# Side-chain substitutions in a minibinder against a PPC domain protein

The target was a PPC domain-containing protein from Bacillota, or possibly a single domain of it: MNGLGAADDVTVGVYFPATQEYKSNQFQGEYEIISLHGTLTTQEDQPYGHFHMSIGDQEGRVFGGHLNRAVISATCELVVTLLGGRVERRMDPEIGLNLMAFEA

The starting design was a minibinder of 82 residues: DITIKINLFGGNIPVEIEITFHDDGTFTVTVTVKIDPPDVKTVTVPVTDDIEVTAVIIIRRNPKTNKVTTTLTVIKRRLNHQ

Modelled complex:
Amino acid sequence: MNGLGAADDVTVGVYFPATQEYKSNQFQGEYEIISLHGTLTTQEDQPYGHFHMSIGDQEGRVFGGHLNRAVISATCELVVTLLGGRVERRMDPEIGLNLMAFEA
Amino acid sequence: DITIKINLFGGNIPVEIEITFHDDGTFTVTVTVKIDPPDVKTVTVPVTDDIEVTAVIIIRRNPKTNKVTTTLTVIKRRLNHQ
């Protein structure tokens, strides 16, 4: 999935694999959604969405990370491409993330 | 069936996008704008190795009235397997 638009309330995060810690950042105000990218997969017969977002402010500064929440302030354009087959997610305990698993 | 639900607006503008994968190899994209009455658009598309399906979703919020409108367009493309 790809997208762009405008948002006025955004929460994104960054995962630190070395410590297995997660930091969330909140942004309130008017922002451009420069990019929204993600995949829709499955884990144990449940849906699994994984999205990253980049936003820009009035000064041209860019912020981003793993998307937790976004509120559309004006427009949002989304393009979703769906392919045949399913991709499963499996927890990797060494990294601490649910990774895509492909069959050989 | 497997359903993926994406809440894009965090509760301020209630737009949901739901993608359901059916056991017969089809999937459904449902876009719901929660107004009274609800605005729901649904497309069922067969999923095969030979077909790429693209859903284009445009969400607009009028800043004066706070009205949300949604359009859904589905594009099918046969993948080249030669």
């Amino acid at each position: 999935m790809n997208g762009l638009g405008a948002a006025d309330d955004v929460t994104v995060g960054v995962y630190f694999p070395a410590t297995q810690e997660y930091k969330s950042n909140q942004f309130q105000g008017e922002y451009e959604i420069i990019s929204l990218h993600g995949t829709l997969t499955t884990q144990e017969d449940q849906p699994y969405g994984h999205f990253h977002m980049s936003i820009g402010d009035q000064e041209g500064r860019v912020f981003g990370g793993h998307l937790n929440r976004a509120v559309i302030s004006a427009t949002c354009e989304l393009v979703v491409t769906l392919l045949g087959g399913r991709v499963e997610r499996r927890m990797d305990p060494e990294i601490g993330l649910n990774l895509m698993a492909f069959e050989a | 069936d497997i359903t993926i639900k994406i809440n894009l607006f965090g509760g301020n503008i209630p737009v949901e996008i739901e993608i359901t994968f059916h056991d017969d190899g089809t999937f459904t994209v449902t876009v719901t704008v929660k107004i009274d009455p609800p605005d729901v658009k649904t497309v069922t598309v067969p999923v095969t190795d030979d077909i790429e399906v693209t859903a284009v979703i445009i969400i607009r919020r009028n800043p004066k009235t706070n009205k949300v409108t949604t359009t859904l367009t589905v594009i099918k493309r046969r993948l080249n397997h030669q």

The site centered on a target β-strand. The binder's fifth strand ran antiparallel to it, with Val53, Ala55, Ile57, Ile59 and Arg61 forming backbone hydrogen bonds to target Leu82, Val80, Leu78, Cys76 and Ala74, respectively. The binder's first strand covered a largely nonpolar surface that included target Leu40, Pro47, Phe51 and Val71.

All structures and effects on binding were computed from a model's assessment of the interface, not measured. Each variant was compared with the template, the best design up to that point.

## 1. F9I and I59K

In the starting design, Phe9 lay against target Val71 and Ile72, and Ile59 shared a backbone hydrogen bond with target Cys76. They were changed to isoleucine and lysine, respectively. Predicted binding was far weaker, and the pair was discarded.

The variant could not be placed reliably on the target. A charge in a nonpolar stretch of the pairing strand may have been disruptive, but this variant alone could not separate the substitutions.

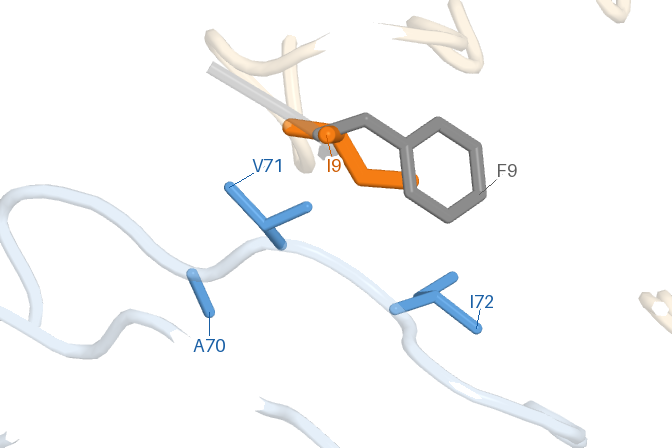
F9I is shown with the old side chain in gray, the new one in orange, and target Ala70, Val71 and Ile72 in blue. These views use one predicted model apiece and draw its polar contacts as dashes; only those that persist from model to model count as bonds in the text.

## 2. L8I

Binder Leu8, which only grazed target Ala70 and Leu78, was replaced by its isomer isoleucine. Predicted binding was essentially unchanged, and leucine stayed. Ile8 kept a faint contact with Ala70, so moving the branch point of this loosely engaged side chain probably mattered little.

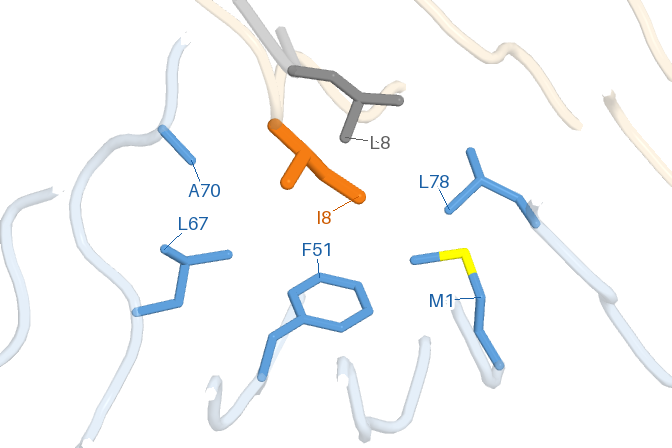
L8I is shown with target Met1, Phe51, Leu67, Ala70 and Leu78.

## 3. V56I

Binder Val56 rested on target Val79, and isoleucine lengthened it by one carbon. The variant matched the template in predicted binding and was not retained. Although larger, Ile56 merely brushed target Leu78 and Val79, suggesting that the extra carbon found no pocket to fill.

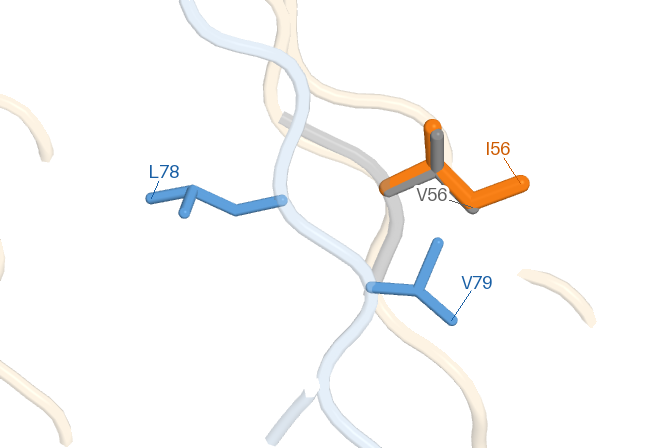
V56I appears beside target Leu78 and Val79.

## 4. R60H

Histidine replaced binder Arg60, which lay against target Thr75. No appreciable change in predicted binding followed, so the template stood. His60 made the same contact, which apparently required neither the length nor the full positive charge of arginine.

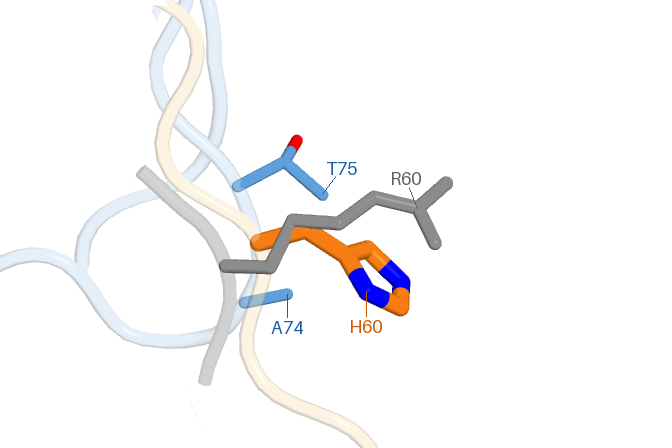
R60H is drawn with target Ala74 and Thr75.

## 5. A55P

Binder Ala55, a backbone partner of target Val80, became proline. Predicted binding held steady, and alanine was kept.

Pro55 retained a backbone bond to Val80 and nestled against target Val80 and Leu82. Binder Leu8 gained contact with target Met1 and Phe51, but the backbone bond from binder Val53 to target Leu82 was among the losses. Proline lacks an amide hydrogen and tends to distort strands, so better packing may have been offset by poorer pairing.

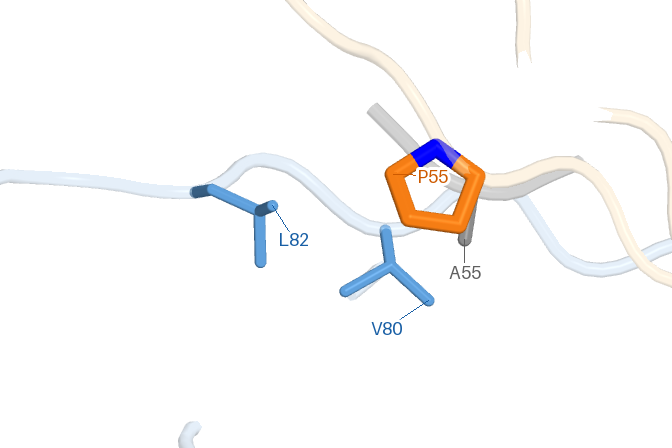
A55P is shown next to target Val80 and Leu82.

## 6. T54K

Binder Thr54 made only glancing contact with target Val79, Val80 and Thr81. With lysine in its place, predicted binding was stronger, and the variant became the template.

Lys54 settled against Val79 and Thr81, while binder Arg61 gained contact with target Ala74. No salt bridge appeared for the lysine, so its greater hydrocarbon content may have mattered more than its charge.

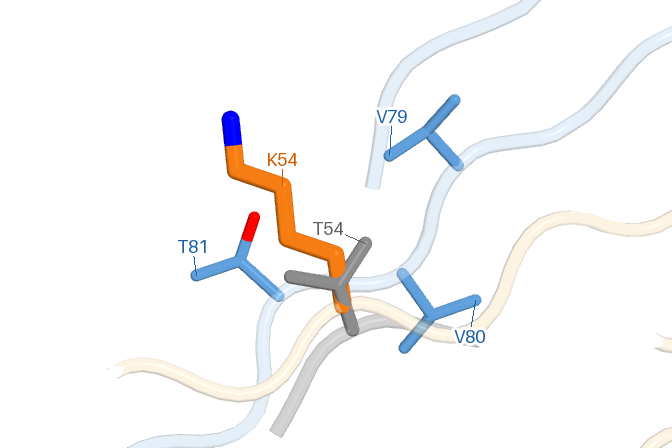
T54K appears with target Val79, Val80 and Thr81.

## 7. I19W and A55Y

Tryptophan replaced binder Ile19, a second-strand residue touching target Leu82, and tyrosine replaced binder Ala55, opposite target Val80. Together they weakened predicted binding, and neither was carried forward.

Trp19 reached target Met1, Leu40, Phe51 and Val80, Tyr55 kept its backbone bond, and binder Phe9 and Ile59 gained hydrogen bonds. However, binder Ile6, Arg60 and Arg61 lost their packing with target Leu40, Thr75 and Ala74, respectively. One or both large rings may have crowded the interface and shifted its other residues.

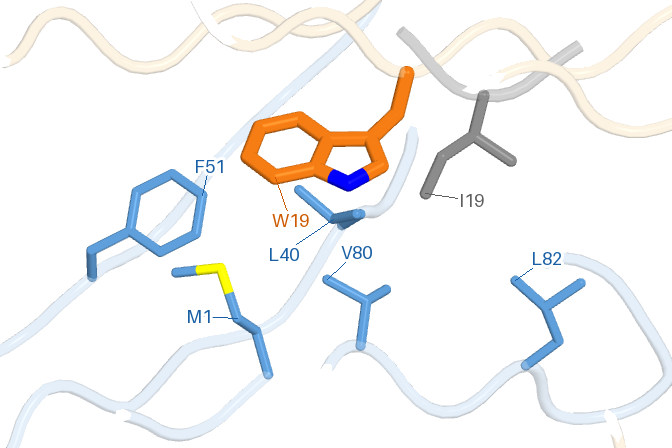
I19W is shown among target Met1, Leu40, Phe51, Val80 and Leu82.

## 8. F21Q and I35T

Binder Phe21, in the second strand, scarcely reached target Leu83, and binder Ile35 sat in a loop with no lasting target contact. They became glutamine and threonine, respectively. Predicted binding strengthened, and both joined T54K in the template.

Gln21 formed hydrogen bonds with target Arg86 and the backbone of Gly85. Farther away, binder Phe9 and Gly11 gained backbone bonds to target Ile72. An amide can engage the polar groups of a loop as a phenyl ring cannot, which offered a plausible explanation, although neither substitution was tested alone.

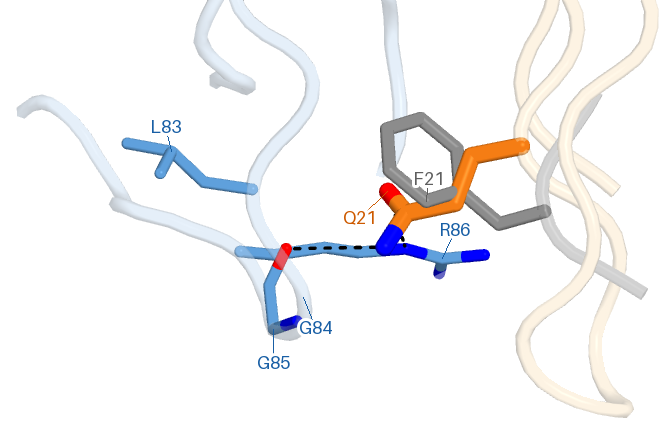
F21Q is drawn with target Leu83, Gly84, Gly85 and Arg86.

## 9. F27K and V56I

Binder Phe27, in the third strand, leaned on target Leu82 and Leu83, while binder Val56 now only skimmed target Leu78 and Val79. Changing them to lysine and isoleucine left predicted binding about the same, and the template was kept.

Lys27 preserved the leucine contacts, reached target Gly84 and hydrogen-bonded to the backbone of target Leu83 and Gly85. Ile56 remained marginal. The new bonds may have been balanced by the cost of desolvating lysine and by losses elsewhere, including the bond from binder Gly11 to target Ile72.

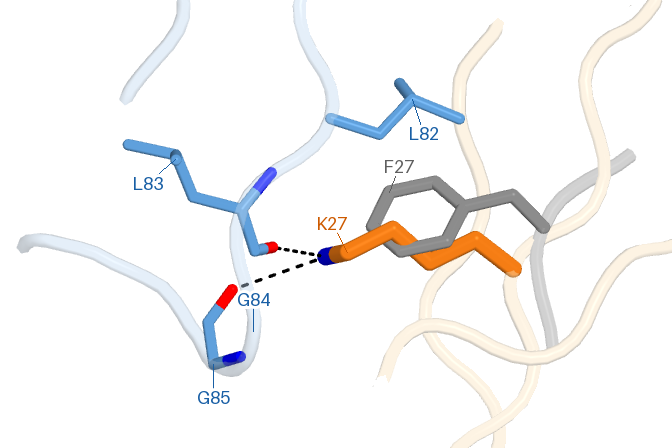
F27K appears alongside target Leu82 through Gly85.

## 10. K54I

Isoleucine was substituted for binder Lys54, which lay across target Val79 and Thr81. The two designs were comparable in predicted binding, so lysine remained.

Ile54 touched this surface only lightly, much as threonine had, so the contacts did not explain why it equaled lysine. The result suggested that positive charge was dispensable here.

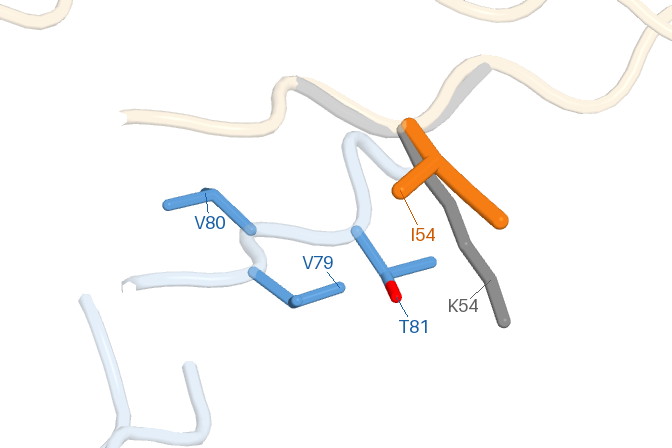
K54I is shown with target Val79, Val80 and Thr81.

## 11. I57V and I58V

Binder Ile57 paired with the backbone of target Leu78, and binder Ile58 touched target Glu77. Shortening both to valine had little effect on predicted binding, and the isoleucines were retained. Both interactions survived, probably because valine shares the β-branched shape that suits isoleucine to a strand.

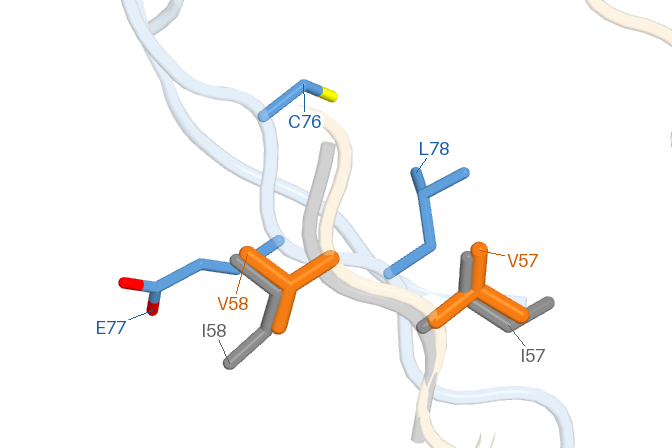
I57V and I58V are drawn with target Cys76, Glu77 and Leu78.

## 12. R61Y

Binder Arg61 rested against target Ser73, hydrogen-bonded to its backbone and paired with target Ala74. Tyrosine at this position gave similar predicted binding and was not adopted.

Tyr61 kept the Ser73 packing and the Ala74 pairing. The hydrogen bond to Ser73 disappeared, as did that between binder Gly11 and target Ile72, implying that neither was essential.

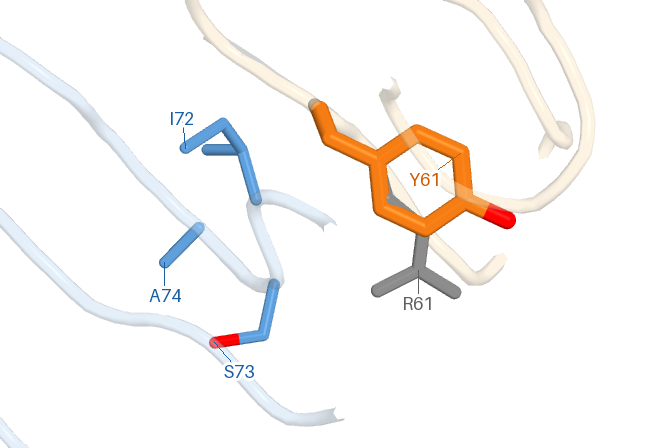
R61Y appears near target Ile72, Ser73 and Ala74.

## 13. Q82N

The binder's C-terminal Gln82, which had no persistent contact with the target, was shortened to asparagine. Predicted binding was about level, and the template stood. Asn82 was likewise unengaged, which probably accounted for the lack of effect.

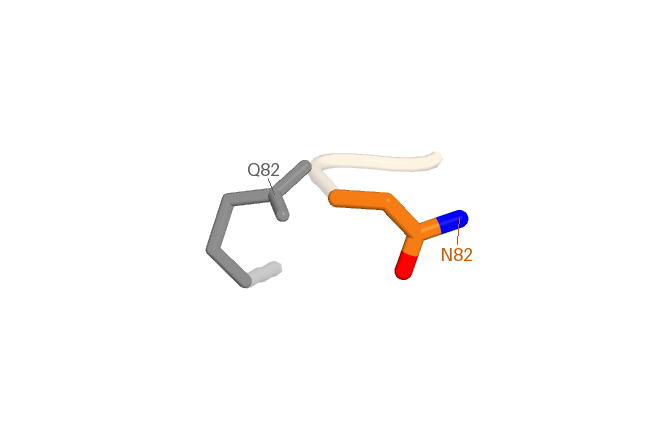
Q82N is shown with no target residue near enough to draw.

## 14. F9Y

Binder Phe9 lay on target Val71 and shared a backbone bond with target Ile72. Adding a hydroxyl to make tyrosine produced no clear shift in predicted binding, so phenylalanine stayed. Tyr9 kept both interactions and added a backbone bond to target Ala70, but the hydroxyl itself found no evident partner.

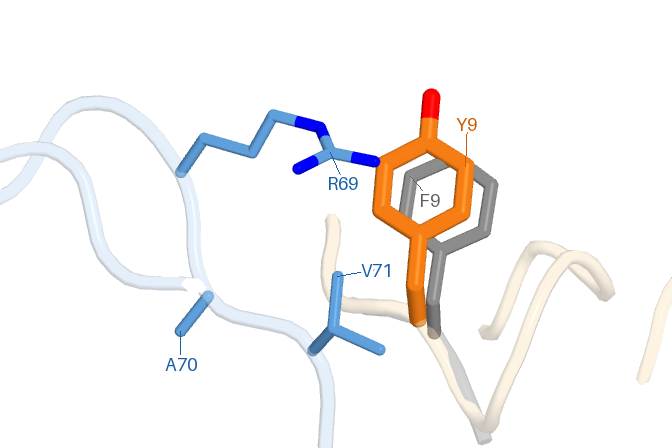
F9Y is drawn beside target Arg69, Ala70 and Val71.

## 15. F9I

Binder Phe9, with the same contacts to target Val71 and Ile72, was changed to isoleucine, this time alone. Predicted binding remained close to that of the template, which was kept.

Ile9 preserved both interactions, while binder Ile59 gained contact with target Ile72 and binder Ile6 lost target Phe51. An aromatic ring thus seemed unnecessary. This pointed to I59K, alone or in combination, as the likelier source of the loss in variant 1, although the template had since changed.

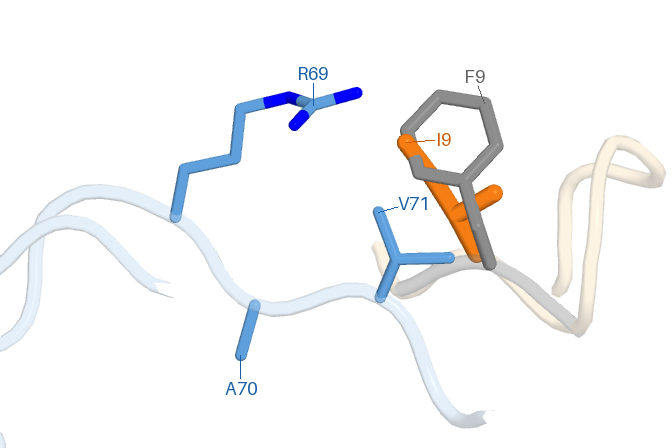
F9I is shown with target Arg69, Ala70 and Val71.

## 16. I17F

Phenylalanine replaced binder Ile17, a second-strand residue in slight contact with target Leu78. The result was weaker predicted binding, and the substitution was dropped.

Phe17 reached target Val80, but binder Ile19 lost its own contact with that residue, and binder Ile6 parted from target Met1. As in variant 7, added bulk seemed to displace existing packing.

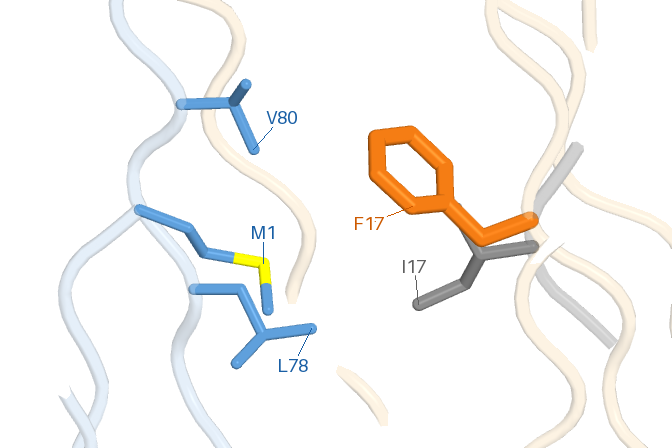
I17F appears with target Met1, Leu78 and Val80.

## 17. I4H

Binder Ile4, seated in the first strand against target Leu40 and Pro47, was changed to histidine. Predicted binding was far stronger, and this variant became the template.

His4 kept both contacts and added a hydrogen bond to the backbone of target Thr41. Binder Gln21 also gained a bond from its backbone to target Arg86. The imidazole ring probably suited this spot because it could lie against nonpolar neighbors while a ring nitrogen satisfied a backbone polar group.

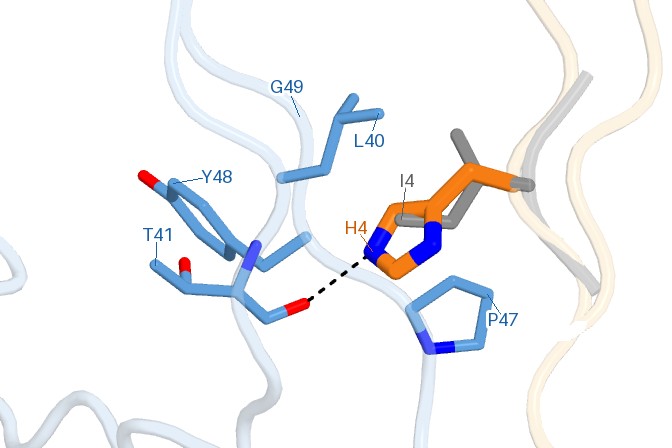
I4H is shown among target Leu40, Thr41, Pro47, Tyr48 and Gly49.

## 18. F9W and Q21E

Tryptophan replaced binder Phe9, which touched target Val71 and paired with Ala70 and Ile72. Glutamate replaced binder Gln21, which hydrogen-bonded to target Gly85 and Arg86. Predicted binding hardly moved, and neither substitution was kept.

Trp9 added contact with target Arg69, while Glu21 held on to Gly85 and formed a salt bridge with Arg86. An exposed ion pair may offer little over a neutral hydrogen bond, although opposing effects of the two substitutions could not be excluded.

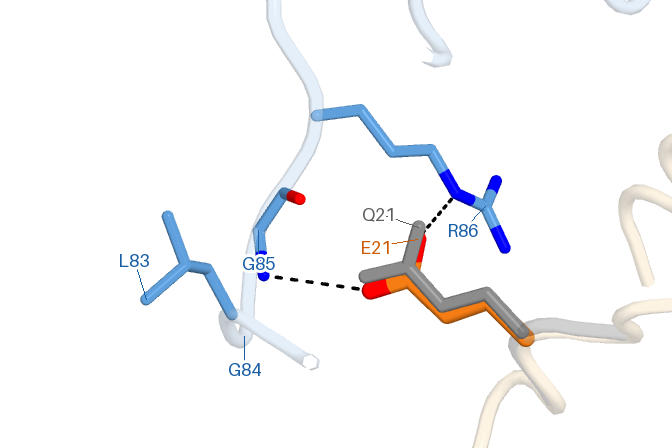
Q21E is drawn with target Leu83, Gly84, Gly85 and Arg86.

## 19. H4V

Binder His4, which touched target Leu40 and Pro47 and bonded to the Thr41 backbone, was replaced by valine. This made predicted binding much weaker, and histidine was retained.

Val4 still met Leu40 and Pro47, but the Thr41 bond was gone, along with the bond from the backbone of binder Gln21 to target Arg86. Since isoleucine and valine both made the nonpolar contacts, histidine's advantage most likely came from its hydrogen bond.

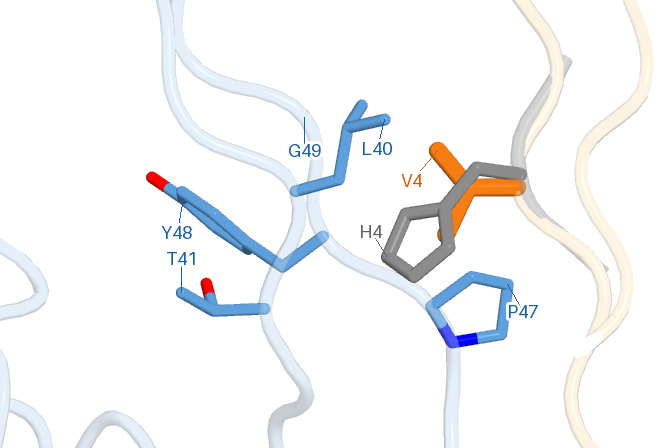
H4V appears with target Leu40, Thr41, Pro47, Tyr48 and Gly49.

## The best design

Variant 17 ranked highest overall: DITHKINLFGGNIPVEIEITQHDDGTFTVTVTVKTDPPDVKTVTVPVTDDIEVKAVIIIRRNPKTNKVTTTLTVIKRRLNHQ

It carried I4H, F21Q, I35T and T54K. Its interface was modelled with confidence, and its predicted binding was far stronger than that of the starting design.

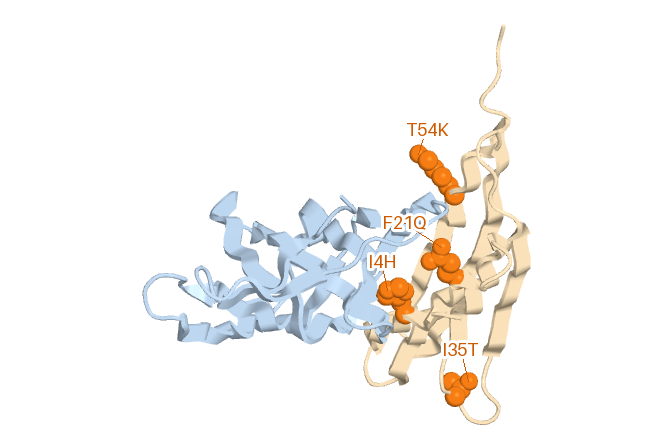
The final complex is shown with the target in pale blue, the binder in pale orange and the side chains that differ from the start as orange spheres.

## What the target wants from a binder

The predictions favored a binder strand paired along target Ala74 to Leu82 through the odd-numbered binder positions from 53 to 61, supported by backbone bonds from position 9 to target Ala70 and Ile72. Binder Ile2, Ile6, Ile19, Phe27 and Val47 supplied nonpolar packing around this framework.

The clearest side-chain preference was for histidine at binder position 4, where it could both cover target Leu40 and Pro47 and bond to Thr41. Lysine or isoleucine served better than threonine at position 54. A polar residue at position 21, facing target Gly85 and Arg86, also appeared favorable, though it was only tested alongside other substitutions. In the best design, binder Asp23 formed a salt bridge with the same arginine. Binder positions 9, 56 to 58, 60 and 61 tolerated replacements without gain.

The predictions disfavored aliphatic residues at binder position 4, phenylalanine at 17, large aromatics at 19 and 55 together, and probably lysine at 59. Extra contacts alone were a poor guide: the largest predicted gain came when a side chain preserved the existing packing and added a hydrogen bond to the target backbone.